# A nanobody on the strands of a deazaflavin-dependent oxidoreductase

The surface covered by this nanobody is a patch of β-strands and adjoining loops on a deazaflavin-dependent oxidoreductase (nitroreductase family) from Nonomuraea. Nonpolar side chains lie there among acidic and basic ones.

Target sequence: MSDLVITTVGRKTGRLRTTTHAYSSDDGHLVLIGPGSERGPHLPGWYRDLVAHPEAEVQLGDKKLHVRAHTAHGAERRRLWNELVASRPVYQRYANAARGEIPVVVLEETA

Starting nanobody: QVQLVESGGGLVQPGGSLRLSCAASGFSIRSNYMTWVRQAPGKGPEWIAVIFPLGGTVRTDSTKGRFTISRDNAKNTLYLQMTSLKPEDTALYYCAKVDPNPRDFAYRGPGTQVTVSS

Backbone model:
Amino acid sequence: MSDLVITTVGRKTGRLRTTTHAYSSDDGHLVLIGPGSERGPHLPGWYRDLVAHPEAEVQLGDKKLHVRAHTAHGAERRRLWNELVASRPVYQRYANAARGEIPVVVLEETA
Amino acid sequence: QVQLVESGGGLVQPGGSLRLSCAASGFSIRSNYMTWVRQAPGKGPEWIAVIFPLGGTVRTDSTKGRFTISRDNAKNTLYLQMTSLKPEDTALYYCAKVDPNPRDFAYRGPGTQVTVSS
């Protein structure tokens, strides 16, 4: 299992937040699963940061990338979710336990 | 020794533009997160924009896209381009070197005053 380290910017404070996540690769993009719901009073800070300010910096081992995040929807989400579950069946169990649809977050490398 | 020195402030009429500069020494801005912050009299500090080591930027929503952070790595200088200035933008503006590790101190400059008045 490979991890990435992502640095995001707080919407209200402008503070930097550094967190570590398991990720998958899809056609040159990095893919994370989000929290169990896109809404709620206790959403993780990293997810709220990316929704507000999608620019971030990612470190993979010794390589750094600047990325822009988006939450996948519709056909994009269905394809990515199916691939995630196929590679990691535990994600289906997470989805069964979630109160809402688990967001699929796509990180695209930018210049 | 780390040093940050801002310049380019002054008195400007509403609707005007200014470019603030922040000259850095003792470290390379290209390898660091850099930010602009302002503080109006009687108010707490308000962040304006952040530039990432790889050049990406994020800016606060409150300035509605009027202010743009940039840098010149060869001159080791950070910039804030301000346009469509309003009296509410009157503040002390300062730059800072920001460490994502909260145990390290951020370094800031003394600031440059921007006053927007007709």

Residues are numbered sequentially along each chain, not by an antibody scheme. At the outset, the binder's CDR2 lies across target Val9, Glu57 and Lys64 to His66. CDR1 and CDR3 meet target Leu16, and framework Trp47 reaches the loop around target Lys12. However plausible, the structures and binding effects described here are computed, not measured.

Each round makes substitutions in the template, the best design so far.

## CDR2 and the periphery

Round 1 introduces Pro53→Leu/Pro102→Ser and is predicted to strengthen binding. In CDR2, Leu53 keeps proline's contact with target Glu57, adds a backbone hydrogen bond to it and reaches target Lys64. Leucine has the amide hydrogen that proline lacks, which may explain the bond. In CDR3, Ser102 grazes target Arg15, while elsewhere binder Asp61 gains a salt bridge with target Arg11. Neither substitution can be credited alone, and both enter the template.

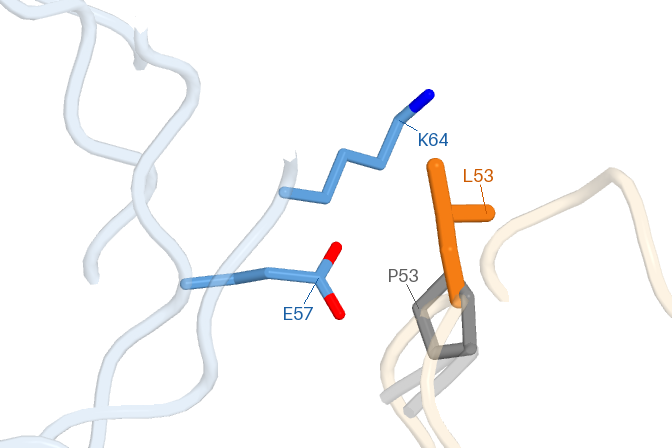
Pro53→Leu beside target Glu57 and Lys64, with the old side chain gray, the new one orange and target residues blue. The close-ups each come from a single predicted structure, whose polar contacts are dashed; the discussion ignores those that don't recur across predictions.

Leu53→Arg, in round 2, leaves predicted binding about the same. Arginine keeps the backbone bond and forms a salt bridge with target Glu57, but it also approaches the positive target Lys64. Attraction and repulsion may cancel, and Leu53 stays.

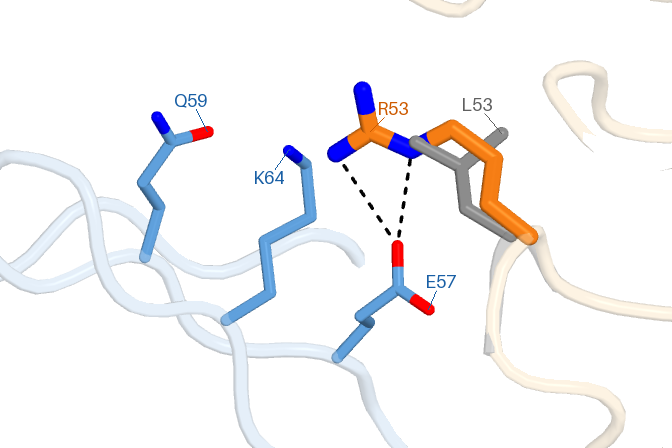
Leu53→Arg with target Glu57, Gln59 and Lys64.

For Ser28→Thr in round 3, the predicted effect is neutral. Neither residue at this CDR1 position holds a contact with the target, and serine remains.

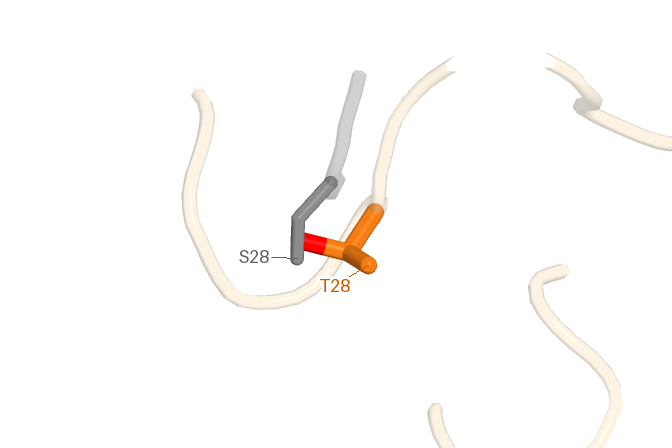
Ser28→Thr, with no target residue near enough to draw.

Round 4 tries Asp104→Glu, with no appreciable change in predicted binding. The CDR3 aspartate only brushes target Arg15, and the longer glutamate finds no lasting partner. The template keeps Asp104.

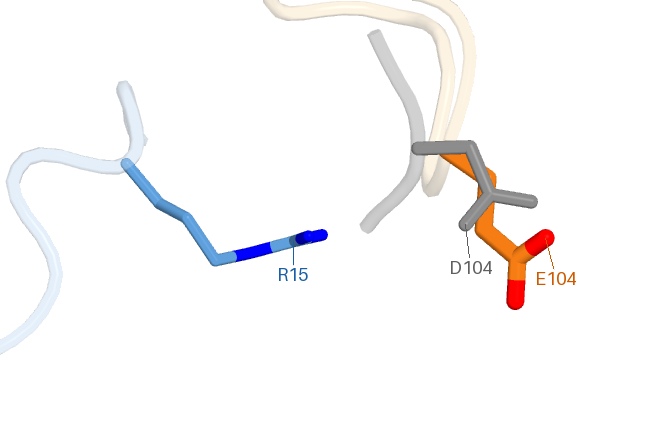
Asp104→Glu near target Arg15.

## CDR2 along the Glu57 strand

In round 5, Leu54→Ser/Phe105→Tyr has a positive predicted effect. Ser54 gives up leucine's contacts with target Leu65 and His66, but adds a side-chain hydrogen bond to target Glu57 alongside the backbone one. A small hydroxyl plausibly suits that carboxylate. In CDR3, Tyr105 lightly touches target Thr13, where phenylalanine had no stable contact, and binder Val58 regains a contact with target Glu55 lost in round 1. Both substitutions are carried forward, their separate shares unknown.

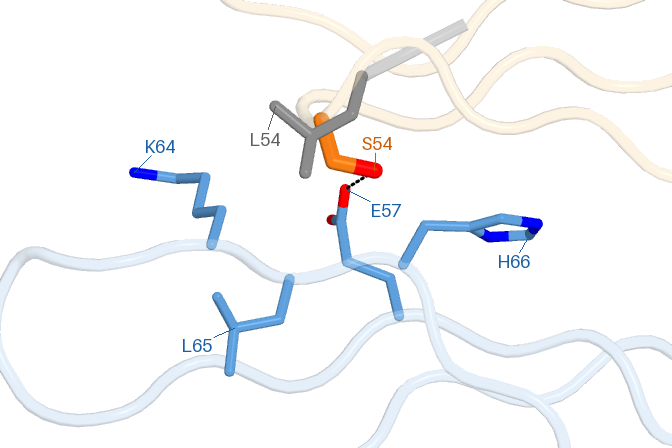
Leu54→Ser with target Glu57, Lys64, Leu65 and His66.

Leu53→Lys/Gly56→Ile, in round 6, is predicted to weaken binding greatly. In the template, Leu53 rests against target Lys64 and Gly56 skims target His66. The variant cannot be placed reliably, so charge repulsion and crowding are only conjectures. The pair is dropped.

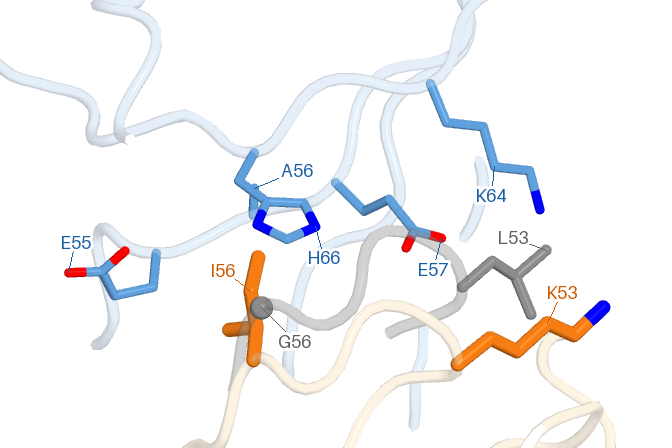
Leu53→Lys/Gly56→Ile near target Glu55, Glu57, Lys64 and His66.

Round 7 pairs Phe52→Ile/Arg103→Lys, and the predicted effect is strongly negative. The template's Phe52 covers target Val9, Ala56, Glu57 and His66, while the backbone of its CDR3 Arg103 bonds to target Arg15. No dependable model of the complex emerges, and this round alone cannot assign the loss. Neither substitution is kept.

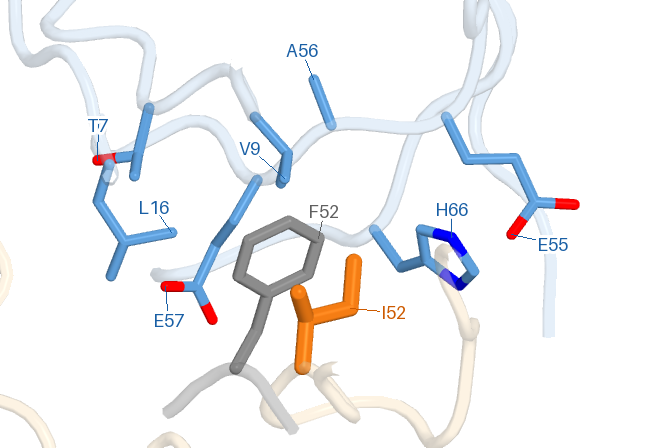
Phe52→Ile among target residues including Val9, Ala56, Glu57 and His66.

Made alone in round 8, Phe52→Ile is predicted to weaken binding severely, so it suffices for a large loss. The bound arrangement is again uncertain. A flat aromatic ring probably spans target Val9 and the neighbouring strand in a way that branched isoleucine cannot. Phe52 stays.

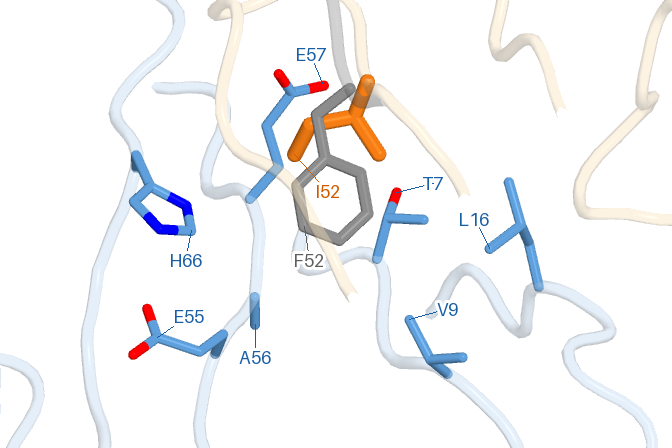
Phe52→Ile, with the variant laid onto the earlier design's pose, near target Val9, Ala56, Glu57 and His66.

The predicted effect of Ser54→Leu/Arg103→Ala in round 9 is negative. Leucine recovers target Leu65 and His66 at the cost of the side-chain bond to target Glu57, and Ala103 loses the backbone bond to target Arg15. Binder Trp47 also loses its bond to the target Arg11 backbone, and binder Val58 leaves target Glu55. The result agrees with a preference for serine without isolating it, and the template stands.

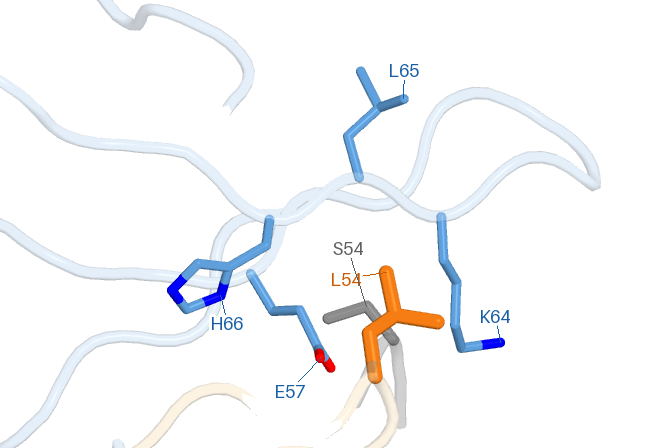
Ser54→Leu with target Glu57, Lys64, Leu65 and His66.

Round 10, Leu53→Asn/Val58→Tyr, is predicted to weaken binding sharply. The template's Val58 sits among target Val9, His53 and Glu55, where tyrosine may be too large. Without a trustworthy structure for the variant, the asparagine could equally be responsible. Both are discarded.

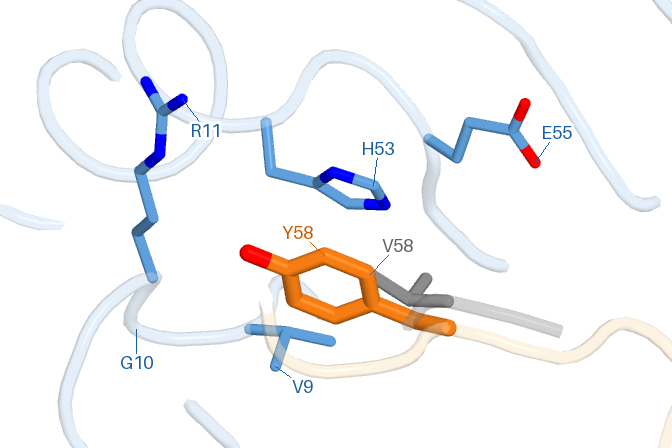
Val58→Tyr near target Val9, His53 and Glu55.

## The loops around Leu16 and His66

Pro100→Asn/Ser102→Ile, in round 11, has a negative predicted effect and is not adopted. Faint CDR3 contacts disappear: those of Pro100 with target Leu16 and Thr18, and that of Ser102 with target Arg15. Binder Phe52 also parts from target His66. Such small changes hardly explain the result, though proline may help to shape the loop.

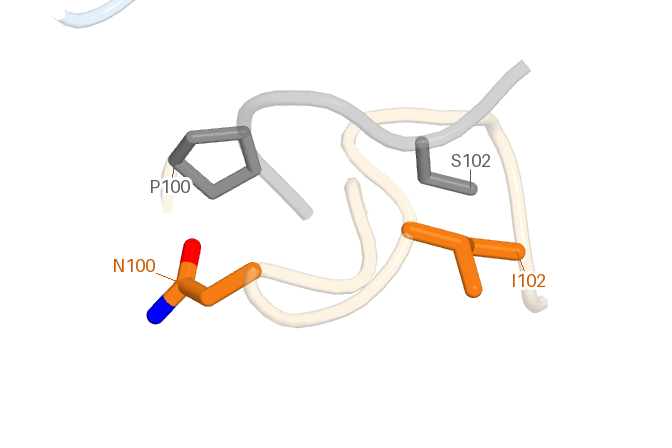
Pro100→Asn/Ser102→Ile, with the old binder laid onto the new pose and no target residue near enough to draw.

In round 12, Tyr33→His/Ser54→Lys is predicted to weaken binding greatly. In CDR1, His33 still meets target Leu16 and bonds to target Glu57, but loses tyrosine's hold on target Thr7. Lys54 forfeits the hydroxyl bond to Glu57 and lies against target Lys64, a potentially unfavorable neighbour. Binder Trp47, Val50 and Val58 lose contacts too, so the disturbance appears widespread. The template is retained.

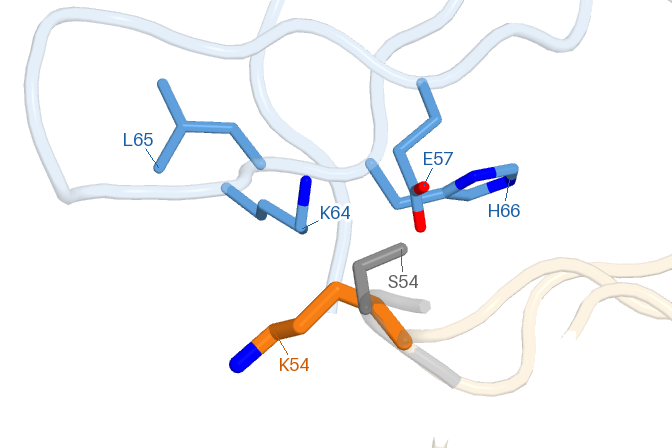
Ser54→Lys with target Glu57, Lys64, Leu65 and His66.

Round 13 brings Ser54→Asp/Val58→Leu, with a strongly negative predicted effect. Aspartate would replace a hydrogen-bond donor with a like charge beside target Glu57, and leucine might crowd target Val9. Both ideas are tentative because the variant has no reliable placement, and neither substitution is kept.

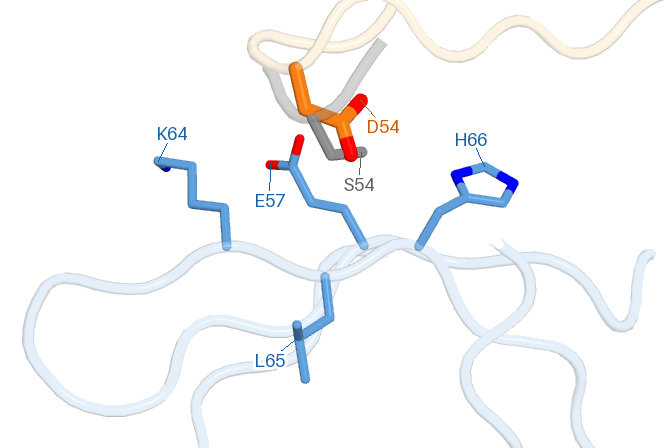
Ser54→Asp with target Glu57, Lys64, Leu65 and His66.

Gly56→Lys, in round 14, is predicted to weaken binding. Lysine settles against target His66, which glycine only skims, and binder Ser54 gains a bond to that histidine. However, binder Val50 shifts from target Leu16 to Val9, and binder Trp47 loses its bonds to the backbone of target Arg11 and Lys12. The local gain seems to unseat the framework, and glycine remains.

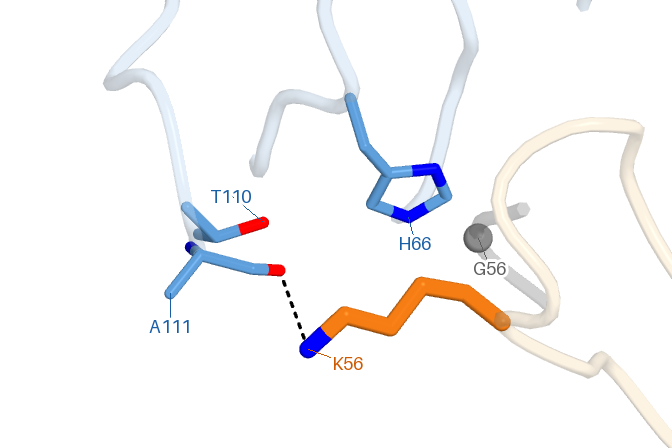
Gly56→Lys with target His66, Thr110 and Ala111.

For Gly56→Asn/Val58→His in round 15, the predicted effect is large and negative. Both enlarge small CDR2 residues, facing target His66 and Val9 respectively. Crowding would fit the earlier results at these positions, but no credible complex is available to show it. The template is unchanged.

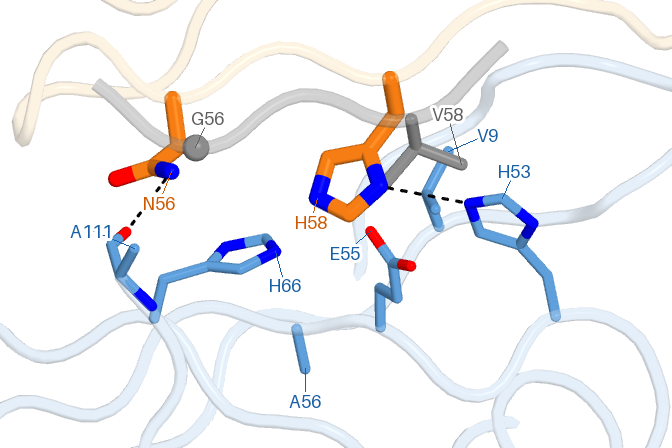
Gly56→Asn/Val58→His near target Val9, His53, Glu55 and His66.

## CDR3, CDR1 and the Arg15 strand

Round 16 makes Val98→Trp, which is predicted to strengthen binding. Valine at this CDR3 position touches only target Leu16, whereas the broad indole covers target Arg15 as well. Binder Asp104 now forms a salt bridge with Arg15, and binder Tyr105 bonds to the backbone of target Gly14, suggesting that the loop seats more closely. Binder Tyr33 shifts its packing from target Thr7 to Glu57, and binder Val50 leaves Leu16. Trp98 joins the template.

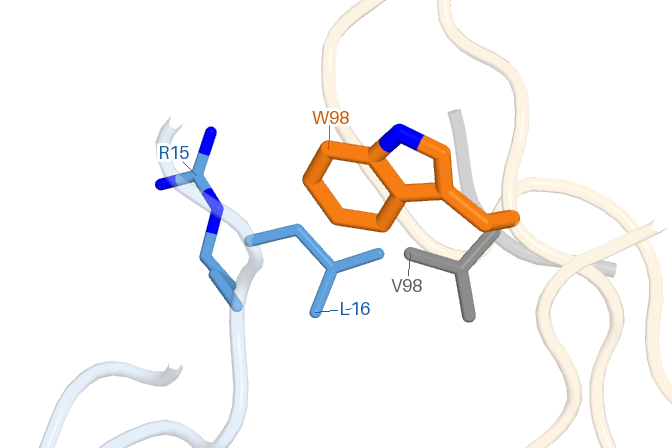
Val98→Trp with target Arg15 and Leu16.

Ser28→Thr returns in round 17 and leaves predicted binding essentially unchanged. The position still has no stable target partner, although binder Tyr33 regains contact with target Thr7. Serine is kept.

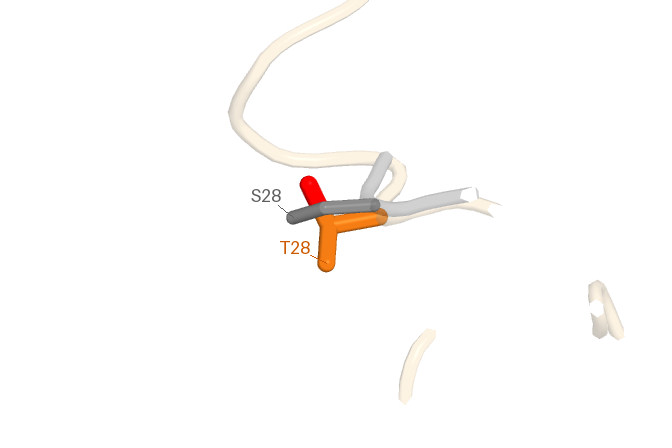
Ser28→Thr, with no target residue within drawing distance.

In round 18, the predicted effect of Tyr33→Trp/Tyr105→Phe is negative. Trp33 keeps the bond to target Glu57 and lies against target Thr7 and Leu16. Phe105, lacking a hydroxyl, loses the bond to target Gly14 and moves onto Leu16. Binder Val50 and Phe52 gain packing too, yet this apparently does not compensate. Either the lost bond or the larger ring could be responsible, and both tyrosines stay.

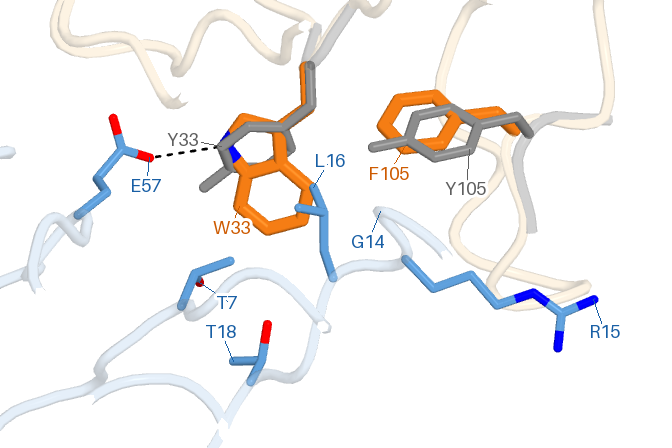
Tyr33→Trp/Tyr105→Phe near target Thr7, Gly14, Leu16 and Glu57.

## The interface as a whole

The best design is the template from round 16, carrying Pro53→Leu/Leu54→Ser/Val98→Trp/Pro102→Ser/Phe105→Tyr. It is predicted to bind far better than the starting nanobody, and its interface is modelled with confidence.

Final sequence: QVQLVESGGGLVQPGGSLRLSCAASGFSIRSNYMTWVRQAPGKGPEWIAVIFLSGGTVRTDSTKGRFTISRDNAKNTLYLQMTSLKPEDTALYYCAKWDPNSRDYAYRGPGTQVTVSS

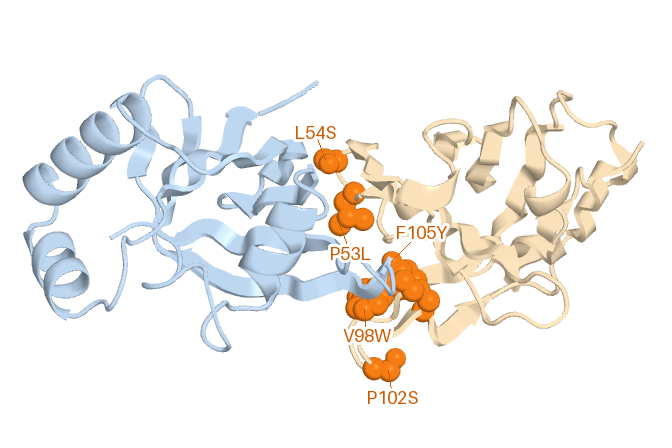
The final complex, with the target pale blue, the binder pale orange and side chains that differ from the start as orange spheres.

The predictions favor a binder that surrounds target Glu57 with hydrogen-bond donors: Tyr33, the backbone at positions 53 and 54, and probably a small hydroxyl at 54. They also favor aromatic cover, with Phe52 over target Val9 and Trp98 over target Arg15 and Leu16, each supported by a single substitution. At the flanks, binder Trp47 and Tyr105 bond to the target backbone, and Asp104 pairs with target Arg15.

The same predictions argue against isoleucine at binder position 52 and for keeping Gly56 and Val58 small. Charged residues at 54 also fare poorly, although the evidence there and at 58 comes only from paired substitutions. Extra packing is not favored when it comes at the expense of established hydrogen bonds.